Scientist: The target is a cyclophilin-like domain-containing protein from Bacillota.

Target sequence: MPAAEQLVRVTDSQGTTLTLHLNGSPAAKDLCAQLPLDIAVENYSTNEKIFYPPKKLNTADTPMAKPKVGMVAYYAPWDDVVLFYAPLNGGELYELGYVEEDAGQIEKLSGTLHIEQVHP

Starting binder: MSNEERMRAKFRRVKSDPEIQALFSDEELEEIIDEVLELLKENGLEKMSEKELRELAKLFRVYLIAKAKMEAAQ

Co-folded model of the target and the binder:
């Protein structure tokens, strides 16, 4: 069984809503510890939506990502969380989880995100 | 760690970008990166903030796309 999952709800300025399924890694827990957040989302390249958590995530004992569309990852050299909506090459990515919704929903994110933990 | 090291680390994201990889070889990218880093070092790289370095990496991506388009038009 995987480590306990954490559910996170993301809503942008336009009402686009995503559910993130975060793993139990130290980096994912550090992200959750900073929630709730109201924070700008940016597009990067042709495949990424990114935001910068206020505090860097601890990547110790956090698994390196296997590239996959729909993945939630952390890119330590830039200190950003990434949601991938189109094909990607590998890199220095730490896996945090995945987005429940389709890539098209991820691609629509814009403006300011409200990010909060979903309590069971 | 120097800002040169930080900037090179940020450029690695640009280098691995699928669109960039379709336009340039790894060898070409390393040559361009080395040239850009020399220019940046002459122009205040070590005084720049992390945010400025991230913005430079985003601009570098735009520059590479423009460079490829100009060369294809020649």
């Amino acid at each position: 069984m995987p480590a306990a999952e954490q559910l996170v709800r993301v809503t942008d300025s336009q009402g686009t809503t995503l559910t993130l399924h975060l793993n139990g890694s130290p980096a994912a827990k550090d992200l959750c510890a900073q929630l709730p957040l109201d924070i700008a989302v940016e597009n990067y390249s042709t495949n990424e939506k990114i935001f910068y958590p206020p505090k860097k995530l601890n990547t110790a004992d956090t698994p390196m990502a296997k590239p996959k569309v729909g993945m939630v990852a952390y890119y330590a050299p830039w200190d950003d969380v990434v949601l991938f909506y189109a094909p990607l090459n590998g890199g220095e990515l730490y896996e945090l989880g995945y987005v429940e919704e389709d890539a098209g929903q991820i691609e629509k994110l814009s403006g300011t995100l409200h990010i909060e933990q979903v309590h069971p | 760690m120097s800002n040169e090291e930080r900037m090179r680390a940020k450029f690695r994201r640009v280098k691995s970008d699928p669109e960039i990889q379709a336009l340039f070889s790894d060898e070409e990218l390393e040559e361009i990166i080395d040239e850009v880093l020399e220019l940046l070092k002459e122009n205040g790289l070590e005084k720049m903030s992390e945010k400025e370095l991230r913005e430079l990496a985003k601009l570098f991506r735009v520059y590479l796309i423009a460079k490829a388009k100009m060369e294809a038009a020649q």

Colleague: Every structure and binding outcome here is computed, not measured.

Scientist: The binder's R13, in helix 1, lies against the target's Y44, Y75 and W78 and forms salt bridges with E48 and D80. With R13F, would the binder hold on more firmly?

Colleague: Yes, more firmly, by prediction, so this mutant becomes the incumbent. F13 gives up the salt bridges and W78 but rests against Y44, E48, Y75 and L88, while the binder's Q21 gains a hydrogen bond to N89. Aromatic packing may offset the lost charge pairs.

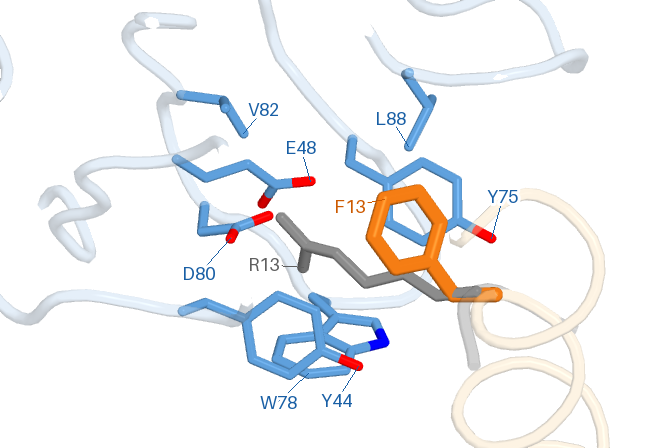
R13F beside target Y44, E48, Y75, W78 and D80, with the old side chain gray, the new one orange and target residues blue. The close-ups each come from a single predicted structure, whose polar contacts are dashed; some don't hold up in repeat predictions, and the text doesn't count them.

Scientist: The binder's K58, in helix 4, pairs with E42 and touches Y44 and W78. Is binding lower or higher after K58V?

Colleague: Far lower in the model, with no reliable pose. Valine probably lacks both the reach and the charge for E42.

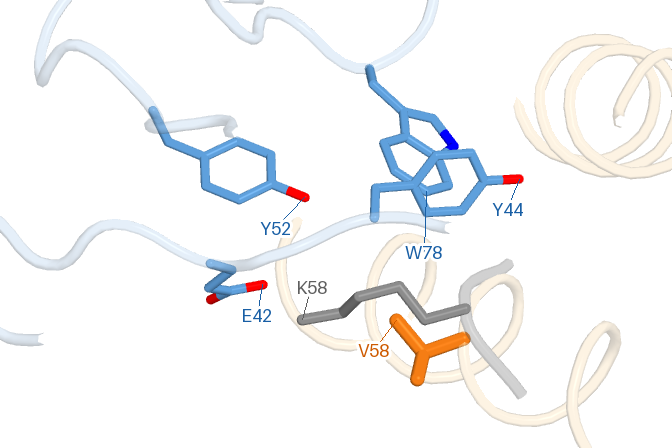
K58V with target E42, Y44 and W78.

Scientist: The binder's S16 meets L88 and G90 and bonds backbone to backbone with N89, while its E50 sits near the like-charged D79. Does S16D with E50F strengthen binding?

Colleague: No, predicted binding gets much weaker, and no dependable complex emerges. Aspartate may be unwelcome against that loop, but either mutation could be responsible.

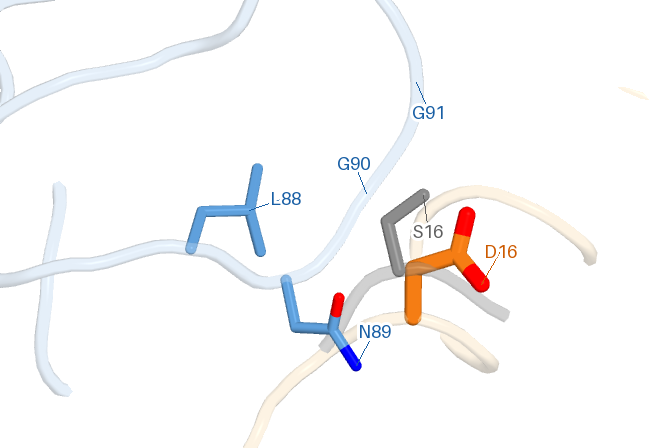
S16D with target L88, N89 and G90.

Scientist: Any binding penalty from F13I, replacing the binder ring that rests on Y44, E48, Y75 and L88?

Colleague: Yes, a heavy predicted penalty, and the binder's placement becomes uncertain. Isoleucine is hydrophobic too, so its shorter, branched shape may be the problem.

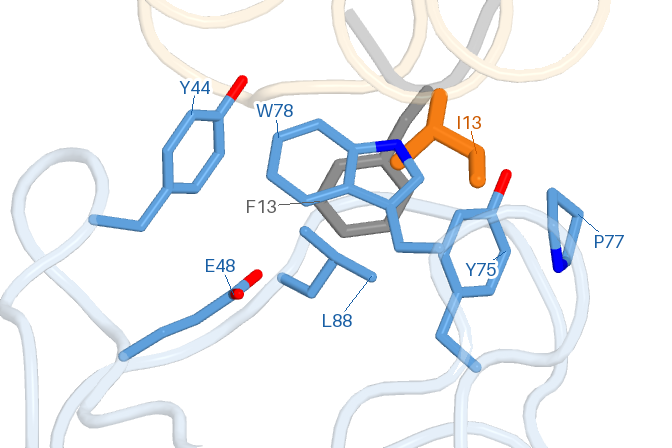
F13I laid onto the incumbent's pose, with target Y44, E48, Y75 and L88.

Scientist: F13E replaces that same ring, and R54E replaces a helix 4 arginine that touches Y52 and hydrogen-bonds to W78's backbone. If built, would this mutant beat the incumbent?

Colleague: Probably not; it is predicted to fall far short, without a credible pose. Both add negative charge near an acidic surface, so repulsion is plausible, though their effects can't be separated.

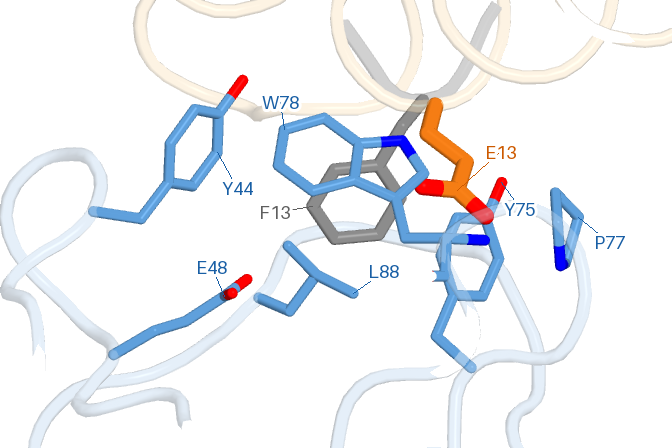
F13E laid onto the incumbent's pose, with target Y44, E48 and Y75.

Scientist: The binder's Q21, in helix 2, hydrogen-bonds to N89, and its K58 pairs with E42. Is the Q21T, K58D mutant a stronger or weaker binder?

Colleague: Much weaker, the model says, and it finds no settled pose. Aspartate facing E42 would turn attraction into repulsion, although the shorter threonine may also contribute.

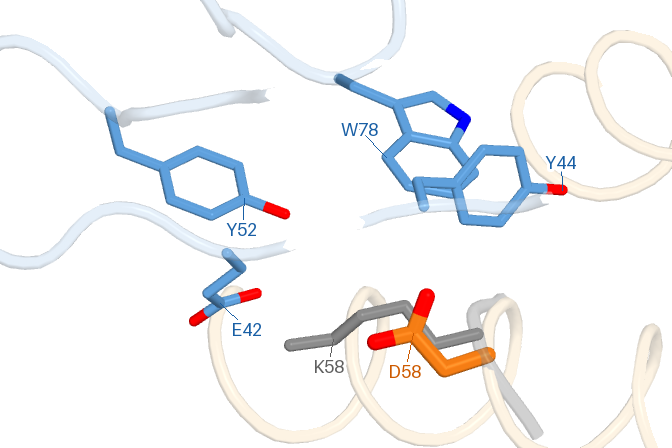
K58D laid onto the incumbent's pose, with target E42, Y44 and W78.

Scientist: The binder's K10 hydrogen-bonds with P77 and W78, and both it and A57 lie against W78. Would K10W with A57T give a firmer hold?

Colleague: No, a far looser one is predicted, with no trustworthy pose. Either larger side chain might crowd W78.

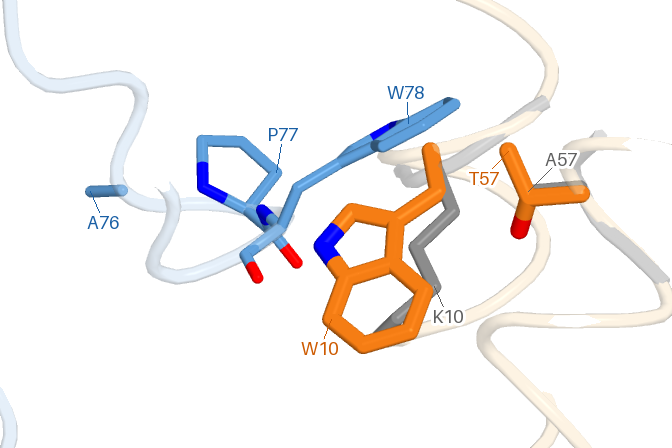
K10W and A57T laid onto the incumbent's pose, with target P77 and W78.

Scientist: Is binding lower or higher after K10L alone, at that same contact with P77 and W78?

Colleague: Computed binding is far lower, and the docking is unresolved. Leucine's side chain cannot donate a hydrogen bond to P77's backbone, which suggests that greasy contact is insufficient here.

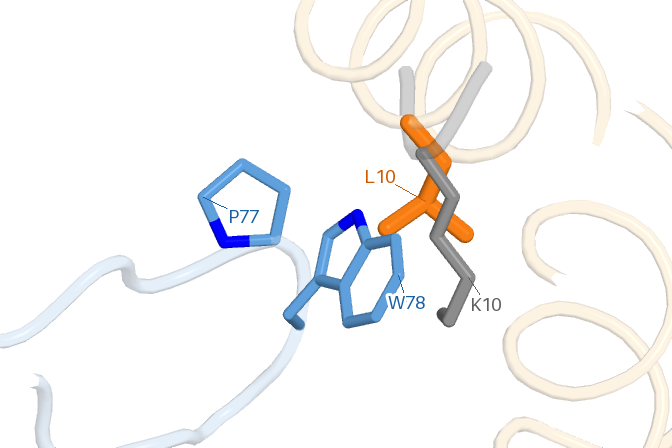
K10L with target P77 and W78.

Scientist: Does A57F, where the binder's alanine touches W78, strengthen binding?

Colleague: No, it weakens sharply in the prediction, leaving no convincing complex. Alanine probably lets helix 4 approach W78 closely, with no room for a ring.

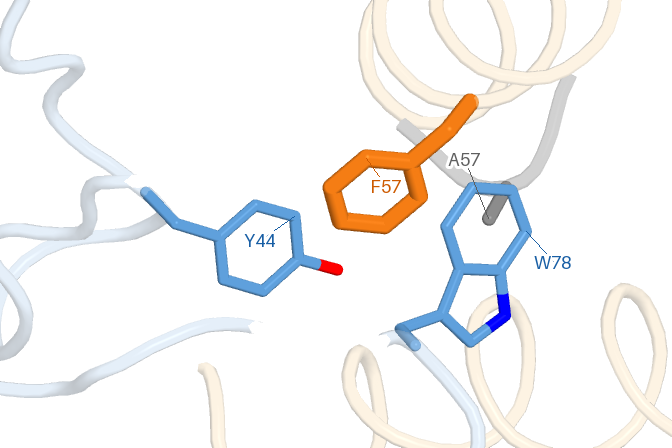
A57F with target Y44 and W78.

Scientist: Any penalty from F13V with R61G? The binder's F13 lies on Y44 and its neighbours, and R61 touches Y44 and hydrogen-bonds to S45.

Colleague: Yes, a large computed penalty, with no reliable placement. Both remove material from around Y44, and glycine may also loosen helix 4.

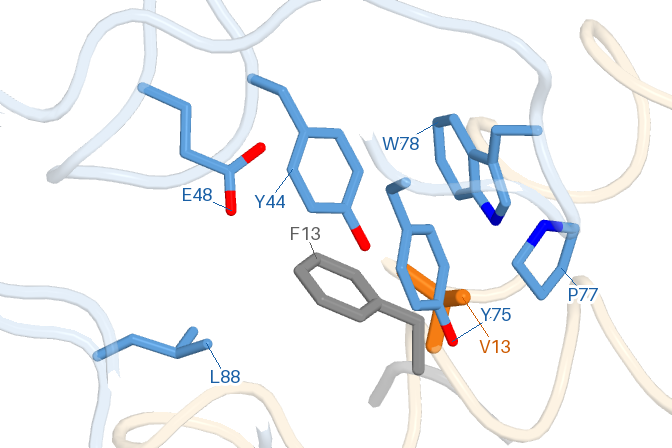
F13V laid onto the incumbent's pose, with target Y44, E48, Y75 and L88.

Scientist: The binder's Q21 bonds to N89's side chain and backbone, while A22 has no lasting target contact. If built, would Q21H with A22E beat the incumbent?

Colleague: Most likely yes, according to the model, and both are carried forward. H21 still touches and hydrogen-bonds to N89, though the backbone bond goes. E22 stays clear of the target, and the binder's P18 now meets N47. These contacts don't clearly explain the gain or show which mutation earns it.

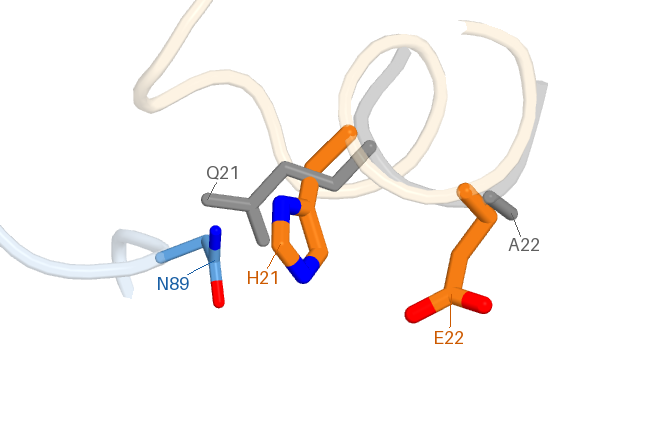
Q21H and A22E with target N89.

Scientist: F13R puts arginine back where the binder's ring meets Y44, E48, Y75 and L88. Is that mutant stronger or weaker than the incumbent?

Colleague: Much stronger in the prediction, and it takes over. R13 lies along Y44, Y75 and W78 and restores the salt bridges to E48 and D80. The binder's D17 also gains a hydrogen bond to Y44, and K15 one to N89. Arginine seems to suit this aromatic, acidic patch, yet phenylalanine won earlier, so the preference may depend on having H21 and E22.

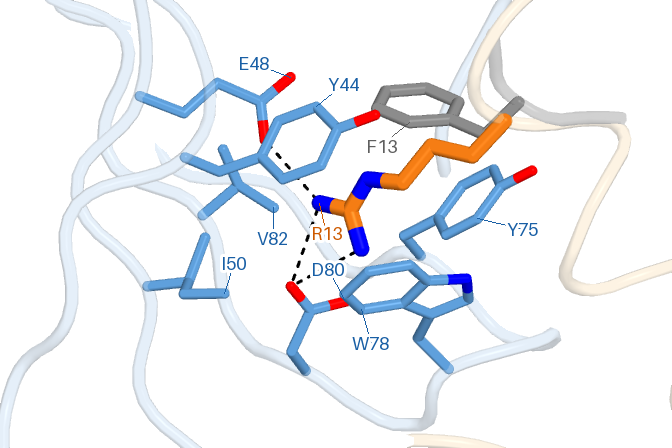
F13R with target Y44, E48, Y75, W78 and D80.

Scientist: Would the binder hold more firmly with K10L and R13E, replacing the lysine at P77 and the arginine paired with E48 and D80?

Colleague: No, far less firmly in the model, which cannot place it with confidence. Glutamate would likely repel those acids, and K10L already did badly alone.

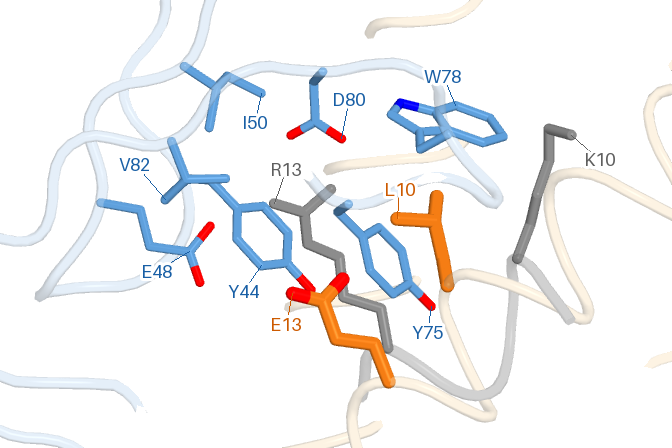
R13E and K10L with target E48, W78 and D80.

Scientist: The binder's P18, early in helix 2, rests on N47. Is binding lower or higher after P18K?

Colleague: Much lower, as predicted binding goes. K18 only grazes N89, and D17 loses its hydrogen bond to Y44. Proline's rigidity may hold the adjoining binder loop in place.

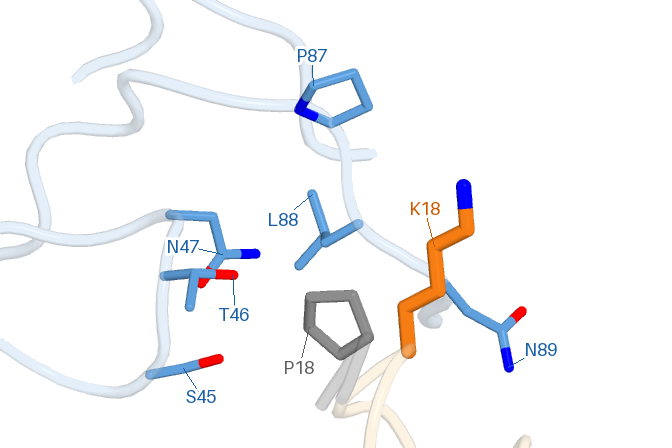
P18K with target N47 and N89.

Scientist: The binder's V14 just brushes Y44, and A57 touches W78. Does V14F with A57W strengthen binding?

Colleague: No, modelled binding gets far weaker, with no clear pose. That fits crowding at position 57, but V14F could contribute.

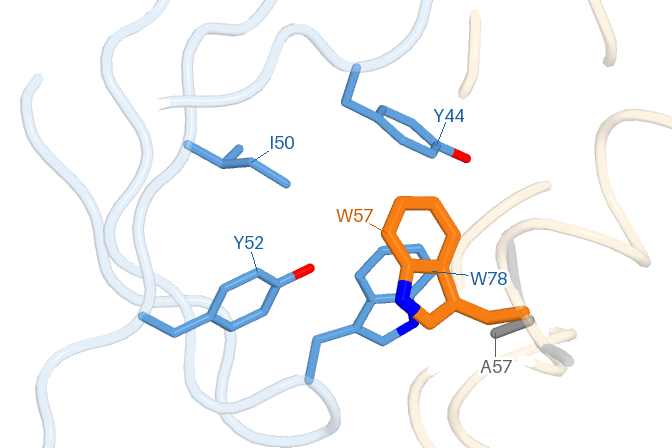
A57W laid onto the incumbent's pose, with target Y44 and W78.

Scientist: Any penalty from E50Y with R54W? The binder's E50 is near D79, and R54 touches Y52 and bonds to W78's backbone.

Colleague: Yes, a steep predicted one, and the pose is uncertain. Any relief from removing the like charge may be outweighed by added bulk or by losing the arginine.

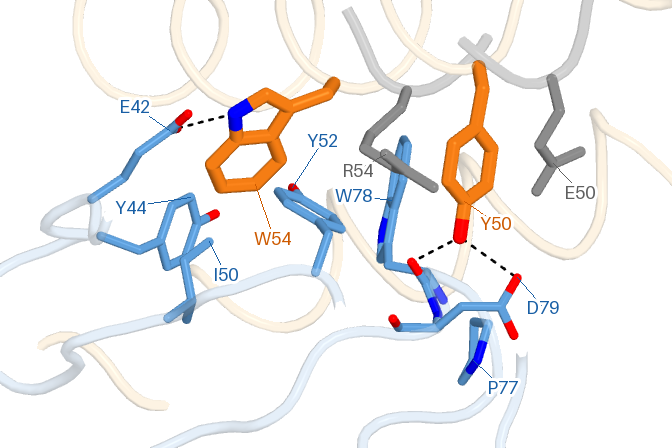
R54W and E50Y with target Y52, W78 and D79.

Scientist: R54F replaces that same arginine, and A57V the alanine against W78. If built, would this mutant beat the incumbent?

Colleague: Probably not; the model puts it far behind. Both new side chains touch W78, but position 54 loses Y52 and its hydrogen bond, and S16 leaves L88. Hydrophobic contact with W78 apparently doesn't compensate.

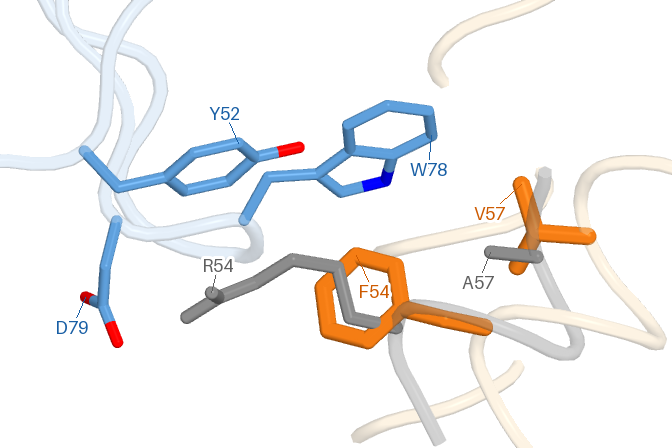
R54F and A57V with target Y52, W78 and D79.

Scientist: The binder's R12 skims Y75, and its loop residue D17 hydrogen-bonds to Y44 and S45. Is R12E with D17N stronger or weaker?

Colleague: Far weaker by prediction, and the binder shifts. E12 makes no lasting contact, and N17 bonds to S45 and T46, leaving Y44. The binder's R6 takes over K10's bonds to P77 and W78, and R13 comes off W78. Either mutation might drive the shift.

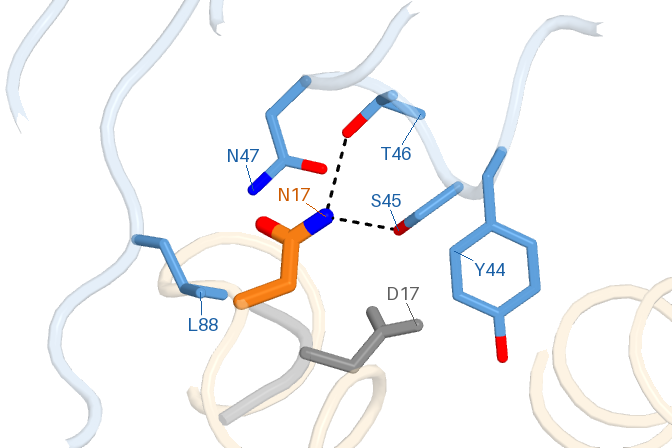
D17N with target Y44, S45 and T46.

Scientist: Which design is best overall?

Colleague: The incumbent, which differs from the start only by Q21H and A22E. It has a confident modelled interface and is predicted to bind far better.

Final binder: MSNEERMRAKFRRVKSDPEIHELFSDEELEEIIDEVLELLKENGLEKMSEKELRELAKLFRVYLIAKAKMEAAQ

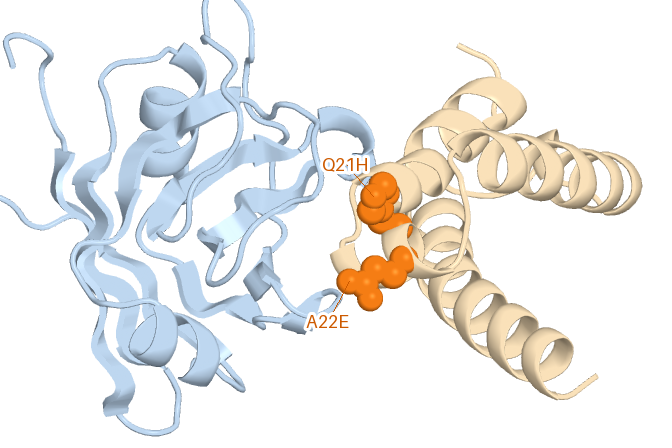
The final complex, target pale blue and binder pale orange, with side chains that differ from the start as orange spheres.

Scientist: So what does this target want from a binder?

Colleague: The predictions favor long, positive side chains that lie along its aromatic rings and end at acids or backbone groups: K10 at P77 and W78, R13 at E48 and D80, and K58 at E42. Phenylalanine can also serve at 13. Beside W78, they favor a small alanine at 57, and beside N47, a proline at 18.

The best design also keeps R54 at Y52 and W78, D17 and R61 at Y44 and S45, and S16 and H21 at the N89 loop, though these positions only changed alongside others, so their individual worth is less certain.

The predictions argue against bulk at 57, short branched side chains at 13, purely hydrophobic replacements for the two lysines, and new negative charges facing the target's acids.